User: Which surface does this 79-residue minibinder cover on its target, EspC, a type VII secretion (ESX) virulence factor from Nocardioides? These are the sequences I have.

Target, possibly one domain of the protein: MAGKHGQELGADLGALWYAGNHDLPQVADDYWVAWAATPSSTSGSCRRGGGLGVDPGASIDAFEDRINKMLLDTNIALTEVGKALCWVADEYRRTDESCEAEFNRRRAALQAAGGA

Starting binder: MKEDKKKESKKEKKKKRIKILFKIFERLEKLFDKLIKLLKKSSNTHEGKIIKKKLVDFIKKVMKQNEKLFKEMKKILYS

Structure prediction before any mutation:
């Protein structure tokens, strides 16, 4: 099968798509959860408005502020990588019809199994 | 003395936070290992080279950010 098989390329692109749409968001969520769990980072929108007894001097620890910023920045970066992987996978799958068919089969199977 | 015990309590809180961050960092390392292996499997077509380059650049950027944080965590643990 030539393209060395569009099927092989399609499967590889499907695996990359899954990493971008599932594995990366899972790690990004870990970063988000860690950000939200920090005591000095109680900046949930509802909590801020009704956050009675919230400590507004919470940025006393410069270390915690830097950690919280890095957690959020990494969460955003992982989301951007996921979008880039999906965009590139979409560009490449159109190079061959059997590649596109296999990519669509893999994406549908993955979406049915674990959803995103 | 009492002051020593107060310092120990603050160090314990820092230790707990550092443990959580180490766990998250390990998960990120595992994800990066997966991504690198997938990139090695991808074909060496022109398009495959572009994907590899973009992903490697992003991985290096995120690794640098986390390494910087890791160094700061070590400084706090030892000082």
């Amino acid at each position: 099968m030539a393209g060395k098989h569009g099927q092989e390329l399609g499967a590889d692109l499907g695996a990359l798509w899954y990493a971008g749409n599932h594995d990366l968001p899972q790690v990004a969520d870990d970063y988000w959860v860690a950000w939200a769990a920090t005591p000095s980072s109680t900046s949930g929108s509802c909590r801020r408005g009704g956050g009675l007894g919230v400590d507004p001097g919470a940025s006393i620890d410069a270390f915690e502020d830097r950690i919280n910023k890095m957690l959020l920045d990494t969460n955003i970066a992982l989301t951007e990588v996921g979008k880039a992987l999906c965009w590139v996978a979409d560009e490449y799958r159109r190079t061959d019809e059997s590649c596109e068919a296999e990519f669509n089969r893999r994406r549908a199977a993955l979406q049915a199994a674990g959803g995103a | 003395m009492k002051e020593d015990k107060k310092k120990e309590s603050k160090k314990e809180k820092k230790k707990k936070r550092i443990k959580i961050l180490f766990k998250i960092f390990e998960r990120l390392e595992k994800l990066f290992d997966k991504l690198i292996k997938l990139l090695k499997k991808s074909s060496n077509t022109h398009e495959g080279k572009i994907i590899k380059k973009k992903l490697v650049d992003f991985i290096k950027k995120v690794m640098k950010q986390n390494e910087k944080l890791f160094k700061e965590m070590k400084k706090i643990l030892y000082s």

Reply: It covers a mostly helical surface. Greasy target residues such as Leu24, Val27, Tyr31, Phe63, Met70, Leu78 and Val81 run through it, with charged ones among them: Asp12, Asp23, Asp30, Glu64 and Arg66. Two binder helices lie along it. The structures are modelled, and whether a substitution strengthens, weakens or preserves binding is also a computed judgement, not a measurement.

User: Start with R27N, on the binder's first helix. What does Arg27 do in the template?

Reply: Arg27 forms a salt bridge with the target's Asp30. The R27N variant is a poorer predicted binder than the template, so the arginine stays. The model doesn't place Asn27 reliably, so its new contacts can't be read. The likely reason is charge: asparagine is neutral and can't replace the ionic pairing with Asp30.

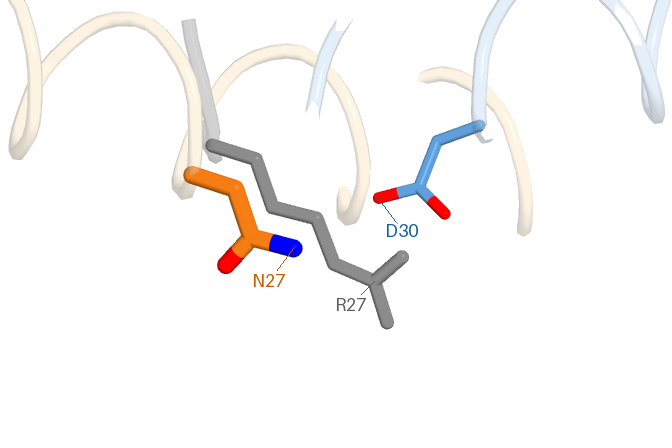
Close-up of R27N, with the old arginine in gray, the new asparagine in orange and the target's Asp30 in blue. Only one of the repeated predictions is pictured each time, with dashes for its possible hydrogen bonds; the text counts only contacts that most of the models share.

User: One turn further along that helix, what about L28I? It swaps one greasy side chain for another of the same size.

Reply: Leu28 sits against the target's Val27, Tyr31 and Leu78. Substituting isoleucine is predicted to be strongly harmful, and the template is unchanged. No dependable placement emerges for Ile28. Since size and greasiness are preserved, the different branching of the side chain is the probable problem.

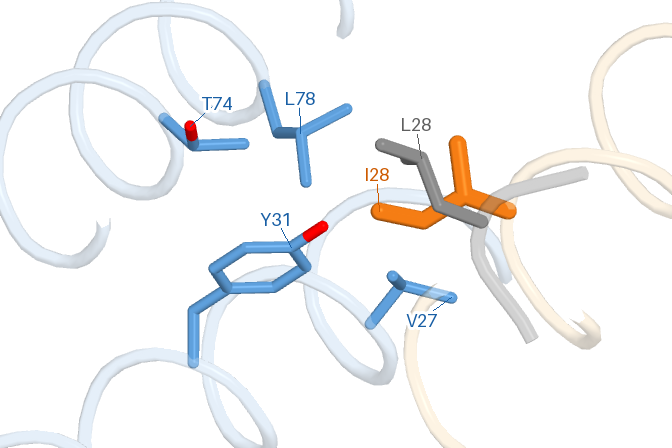
Close-up of L28I beside the target's Val27, Tyr31, Thr74 and Leu78.

User: Next is K49D, in the loop between the helices. Does Lys49 touch the target?

Reply: Not steadily. Even so, computed binding goes up with K49D, and Asp49 is carried forward in the new template. The aspartate only grazes the target's Tyr92. Elsewhere, Lys34 and Leu35 now reach Ala19 and Leu55 reaches Val81, while Ile51 loses Tyr92. These contacts don't show why reversing the charge helps.

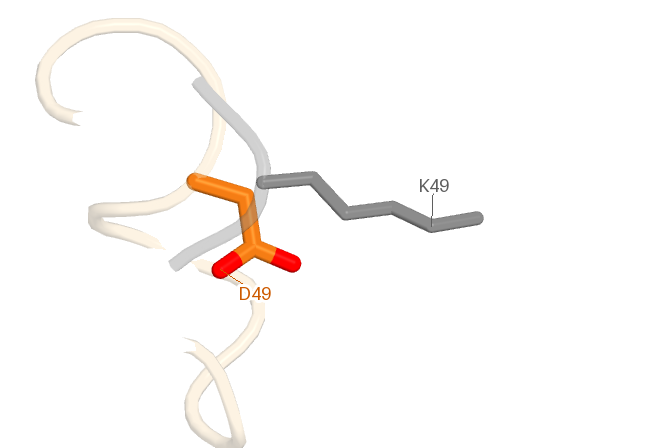
Close-up of K49D, the old binder laid onto the new pose, with no target residue close enough to be drawn.

User: With Asp49 in place, the next step is K41R, near the end of the first helix. Would a different positive side chain matter there?

Reply: Lys41 lies loosely near the target's Lys4 and Asp12. In silico, K41R performs about level with the template, so the lysine is kept. Arg41 comes close to Lys4, a like charge. Both versions carry a positive charge, which may be why so little changes.

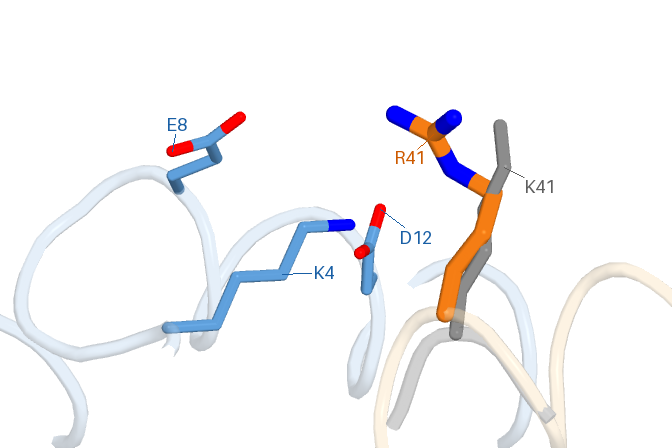
Close-up of K41R with the target's Lys4, Glu8 and Asp12.

User: I76L is near the far end of the second helix. What does Ile76 contribute?

Reply: It rests against the target's Phe63. I76L underperforms the template in silico and isn't adopted. Leu76 still meets Phe63, so contact alone doesn't separate the two. Side-chain shape may matter here, as both residues are greasy and equal in size.

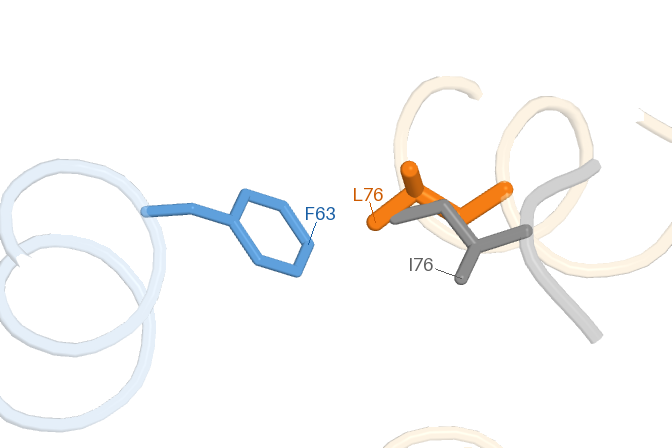
Close-up of I76L against the target's Phe63.

User: Now a paired step, T45A/N66L. One residue is in the loop, the other on the second helix. What would be given up?

Reply: Thr45 touches the target's Tyr92. Asn66 hydrogen-bonds to Tyr31 and Thr74 and also lies against Met70. The pair is a much poorer predicted binder, and the template stands. Neither new side chain is placed with confidence. Leucine can't make the hydrogen bonds of Asn66, a plausible part of the loss, but the pair doesn't reveal each substitution's share.

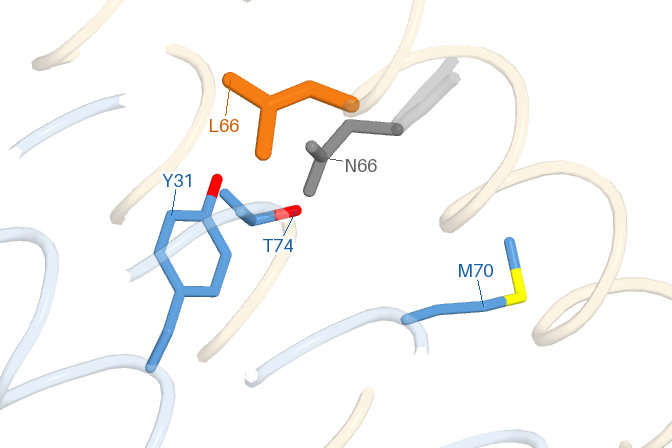
Close-up of N66L with the target's Tyr31, Met70 and Thr74.

User: What about R17Q/N44K? That takes a charge off the first helix and adds one to the loop.

Reply: Arg17 lies along the target's Thr38 and hydrogen-bonds to Asn68, while Asn44 touches Gly3. Computed binding drops sharply, and neither substitution is kept. Gln17 hydrogen-bonds to Thr38 but loses Asn68, and Lys44 just brushes Leu9. Losing the positive charge at 17 may hurt near the acidic Glu64, though Lys44 could also contribute.

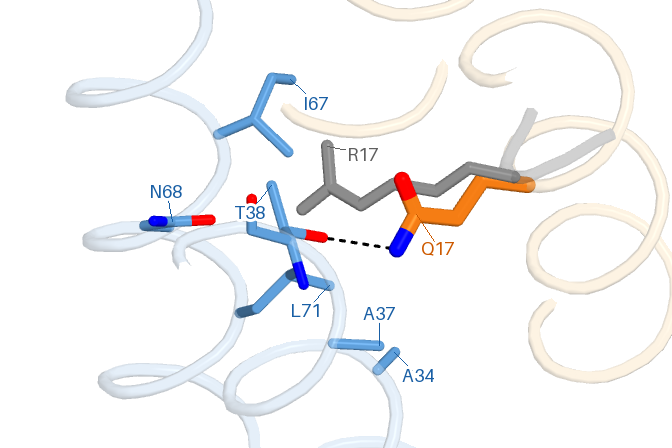
Close-up of R17Q with the target's Ala34, Ala37, Thr38, Ile67, Asn68 and Leu71.

User: N66F/M73I returns to Asn66, this time with an aromatic ring. What does Met73 touch?

Reply: Met73 lies against the target's Phe63 and Ile67, and Asn66 still has its hydrogen bonds to Tyr31 and Thr74. Together the substitutions are predicted to be severely harmful, so both old residues remain. The model gives no trustworthy position for either replacement. Phenylalanine, like leucine, lacks the polar amide of Asn66, which may matter, but M73I is not separated from it.

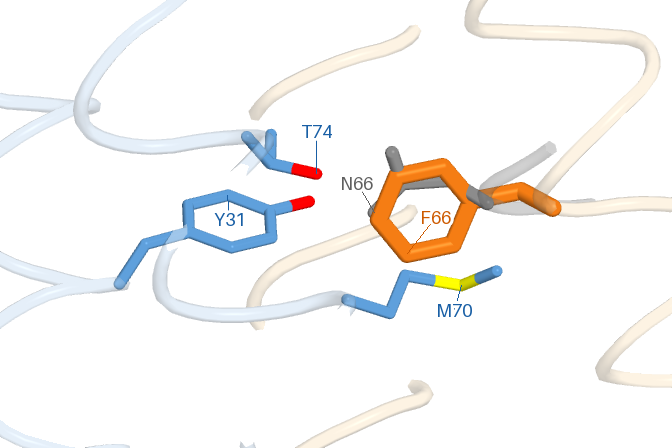
Close-up of N66F with the target's Tyr31, Met70 and Thr74.

User: Histidine is polar. Does N66H/L69I fare differently?

Reply: Asn66 has the same hydrogen bonds to lose, and Leu69 nestles among the target's Phe63, Arg66, Ile67 and Met70. This variant also falls far below the template in silico and is dropped. Neither new residue has a reliable modelled position. Histidine can hydrogen-bond, but its ring differs in size and shape from asparagine's small amide. That may explain some of the loss, with L69I a possible contributor.

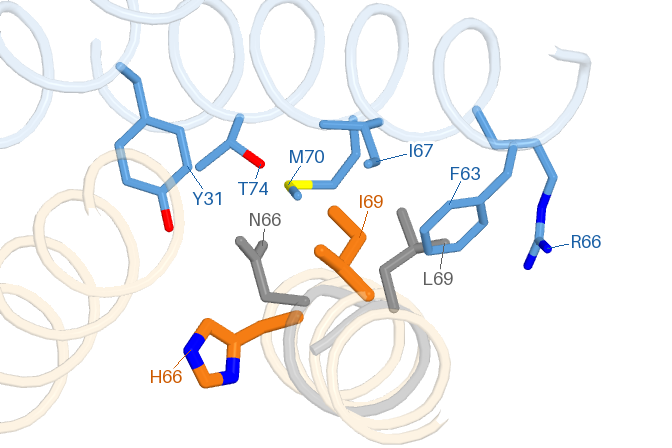
Close-up of L69I/N66H, the variant laid onto the earlier pose, with the target's Tyr31, Phe63, Arg66, Ile67, Met70 and Thr74.

User: F58Y adds a hydroxyl to a ring on the second helix. Where does that ring sit?

Reply: Phe58 sits on the target's Ala77 and Val81. The substitution is predicted to be harmless: binding is essentially unchanged, and the template keeps phenylalanine. Tyr58 touches the same two residues. Keeping the aromatic ring probably preserves most of what this position offers.

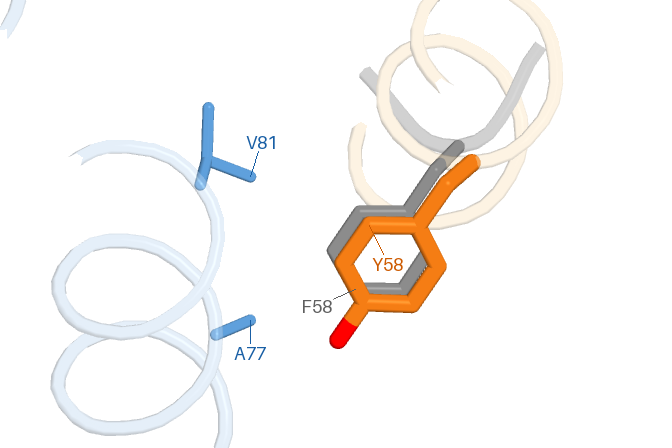
Close-up of F58Y over the target's Ala77 and Val81.

User: Then D49L/M73K. It removes the loop aspartate and puts a charge on the second helix.

Reply: Asp49 only grazes the target's Tyr92, whereas Met73 lies against Phe63 and Ile67. The pair is a far poorer predicted binder, so Asp49 and Met73 stay. Leu49 has no steady contact, and Lys73 keeps Phe63 but loses Ile67. A charged side chain probably suits that greasy spot less well than methionine, although D49L may share the blame.

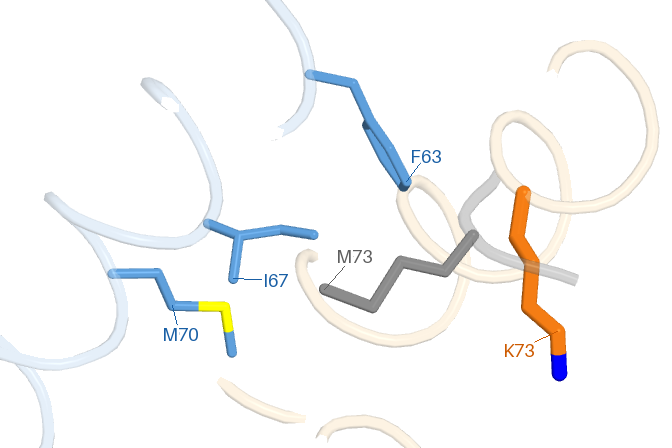
Close-up of M73K with the target's Phe63, Ile67 and Met70.

User: R27N comes back in R27N/L69W. Could a bulky ring at 69 offset it?

Reply: Arg27 pairs with the target's Asp30, and Leu69 touches Phe63, Arg66, Ile67 and Met70. The double variant underperforms the template in silico and is set aside. Asn27 merely skims Val27 and Asp30, while Trp69 keeps Arg66 and Met70 but not Phe63 or Ile67. The lost charge pairing at 27 fits the earlier R27N result, but the effect of L69W alone remains unknown.

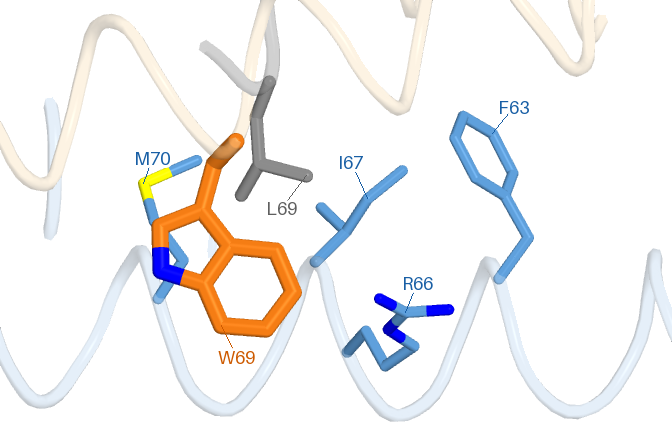
Close-up of L69W with the target's Phe63, Arg66, Ile67 and Met70.

User: What if Arg17 becomes greasy instead, in R17L/E47V?

Reply: Arg17 contacts the target's Thr38 and hydrogen-bonds to Asn68; Glu47, in the loop, has no steady contact. Predicted binding falls a long way, and the template is retained. Leu17 has only slight contact with Ala34 and Thr38, and Val47 only brushes Tyr92. Leucine offers neither charge nor hydrogen bonds, a likely handicap at 17, though E47V is not tested apart.

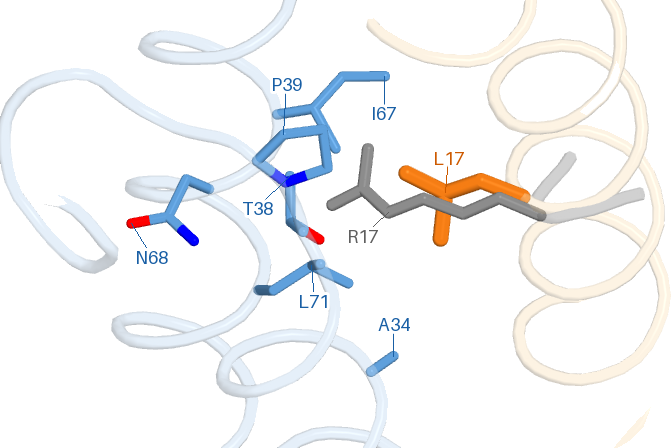
Close-up of R17L with the target's Ala34, Thr38, Pro39, Ile67, Asn68 and Leu71.

User: L35V/I51K trims one greasy residue and charges another. What do they touch?

Reply: Leu35, on the first helix, meets the target's Ala19 and Leu85. Ile51, on the second, meets Trp87 and Val88. The pair is a better predicted binder, and both substitutions enter the template. Val35 keeps Leu85 but gives up Ala19, and Lys51 forms a salt bridge with Glu91. That new charge pairing may help, but the gain can't be assigned to either substitution.

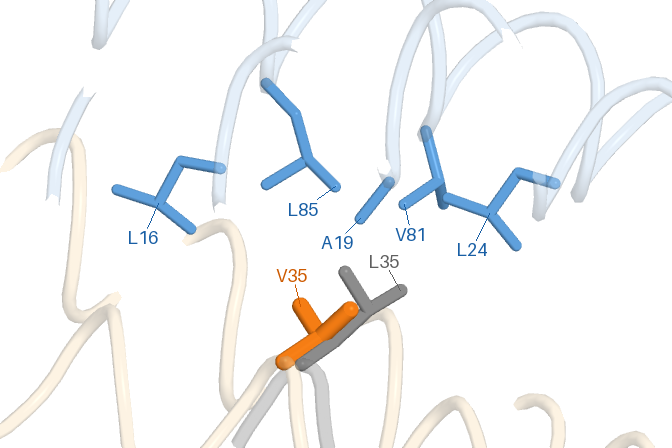
Close-up of L35V with the target's Leu16, Ala19, Leu24, Val81 and Leu85.

User: From that template, K14L/E72K alters two charged residues, one on each helix. Aren't both already paired?

Reply: Yes: Lys14 with the target's Glu64, and Glu72 with Arg66, while Glu72 also touches Phe63. Even so, the double variant outperforms the template in silico and replaces it. Leu14 now lies against Phe63 and Glu64. Lys72 keeps Phe63 but sits near Arg66, a like charge. Nearby, Lys10 gains Ile60 and a salt bridge with Asp61. Greasy contact at 14 may outweigh the lost pairings, but the two substitutions aren't separated.

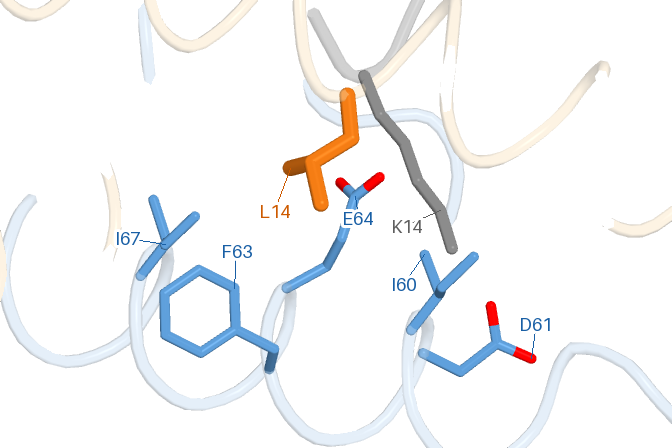
Close-up of K14L with the target's Ile60, Asp61, Phe63, Glu64 and Ile67.

User: And R17Q/K75E, with glutamine at 17 once more but a different partner?

Reply: Arg17 now touches the target's Thr38, forms a salt bridge with Glu64 and hydrogen-bonds to Asn68. Lys75 has no steady contact. The result is a much poorer predicted binder, and the template keeps both residues. Gln17 only skims Ala37 and Thr38, and Glu75 still finds no steady partner. Losing the positive charge near Glu64 is again a reasonable explanation, with some doubt because K75E came along.

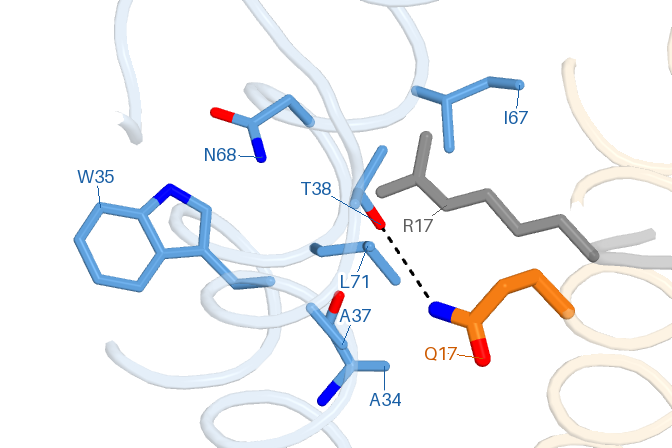
Close-up of R17Q with the target's Ala34, Trp35, Ala37, Thr38, Ile67, Asn68 and Leu71.

User: So which design is the overall best?

Reply: The one carrying K49D, L35V/I51K and K14L/E72K. It is a far better predicted binder than the starting design.

Final binder: MKEDKKKESKKEKLKKRIKILFKIFERLEKLFDKVIKLLKKSSNTHEGDIKKKKLVDFIKKVMKQNEKLFKKMKKILYS

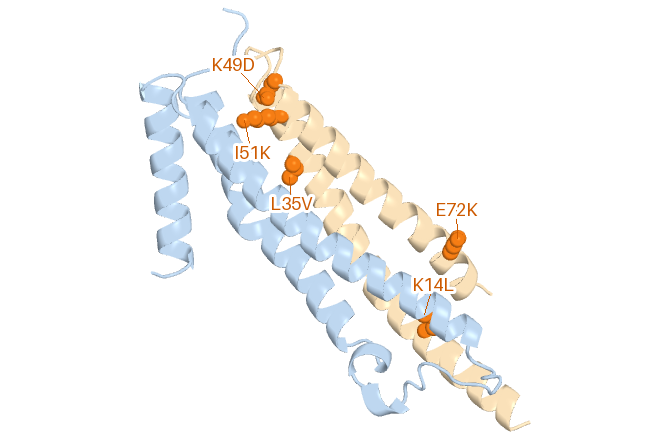
The whole final complex, target in pale blue and binder in pale orange, with the side chains that differ from the start as orange spheres.

User: What does this target want from a binder?

Reply: The predictions favor a greasy core with well-placed charges. On the first helix, keep leucine at 28, against Val27, Tyr31 and Leu78; even isoleucine is costly there. Keep arginine at 27 to pair with Asp30. Arginine is also favored at 17, near Glu64, Thr38 and Asn68: every variant with glutamine or leucine there does much worse, though always alongside another substitution. Leu14 against Phe63 and Val35 against Leu85 belong to successful pairs, so their individual value is unproven.

On the second helix, position 58 wants an aromatic ring, and either phenylalanine or tyrosine serves. Position 76 favors isoleucine over leucine against Phe63. Asparagine at 66, facing Tyr31 and Thr74, looks worth keeping, as do Leu69 and Met73 around Phe63 and Ile67, but their replacements were only tested in combinations. Lys41 tolerates arginine.

Aspartate at 49 is favored over lysine for reasons the contacts don't reveal. Lys51 arrived in a helpful pair, yet its salt bridge with Glu91 is absent from the final predicted interface, so it deserves caution.

Above all, avoid removing the positive charge facing Asp30, and don't assume that greasy residues of equal size are interchangeable. Nor is every salt bridge essential: K14L/E72K gives up two and is still predicted to be helpful.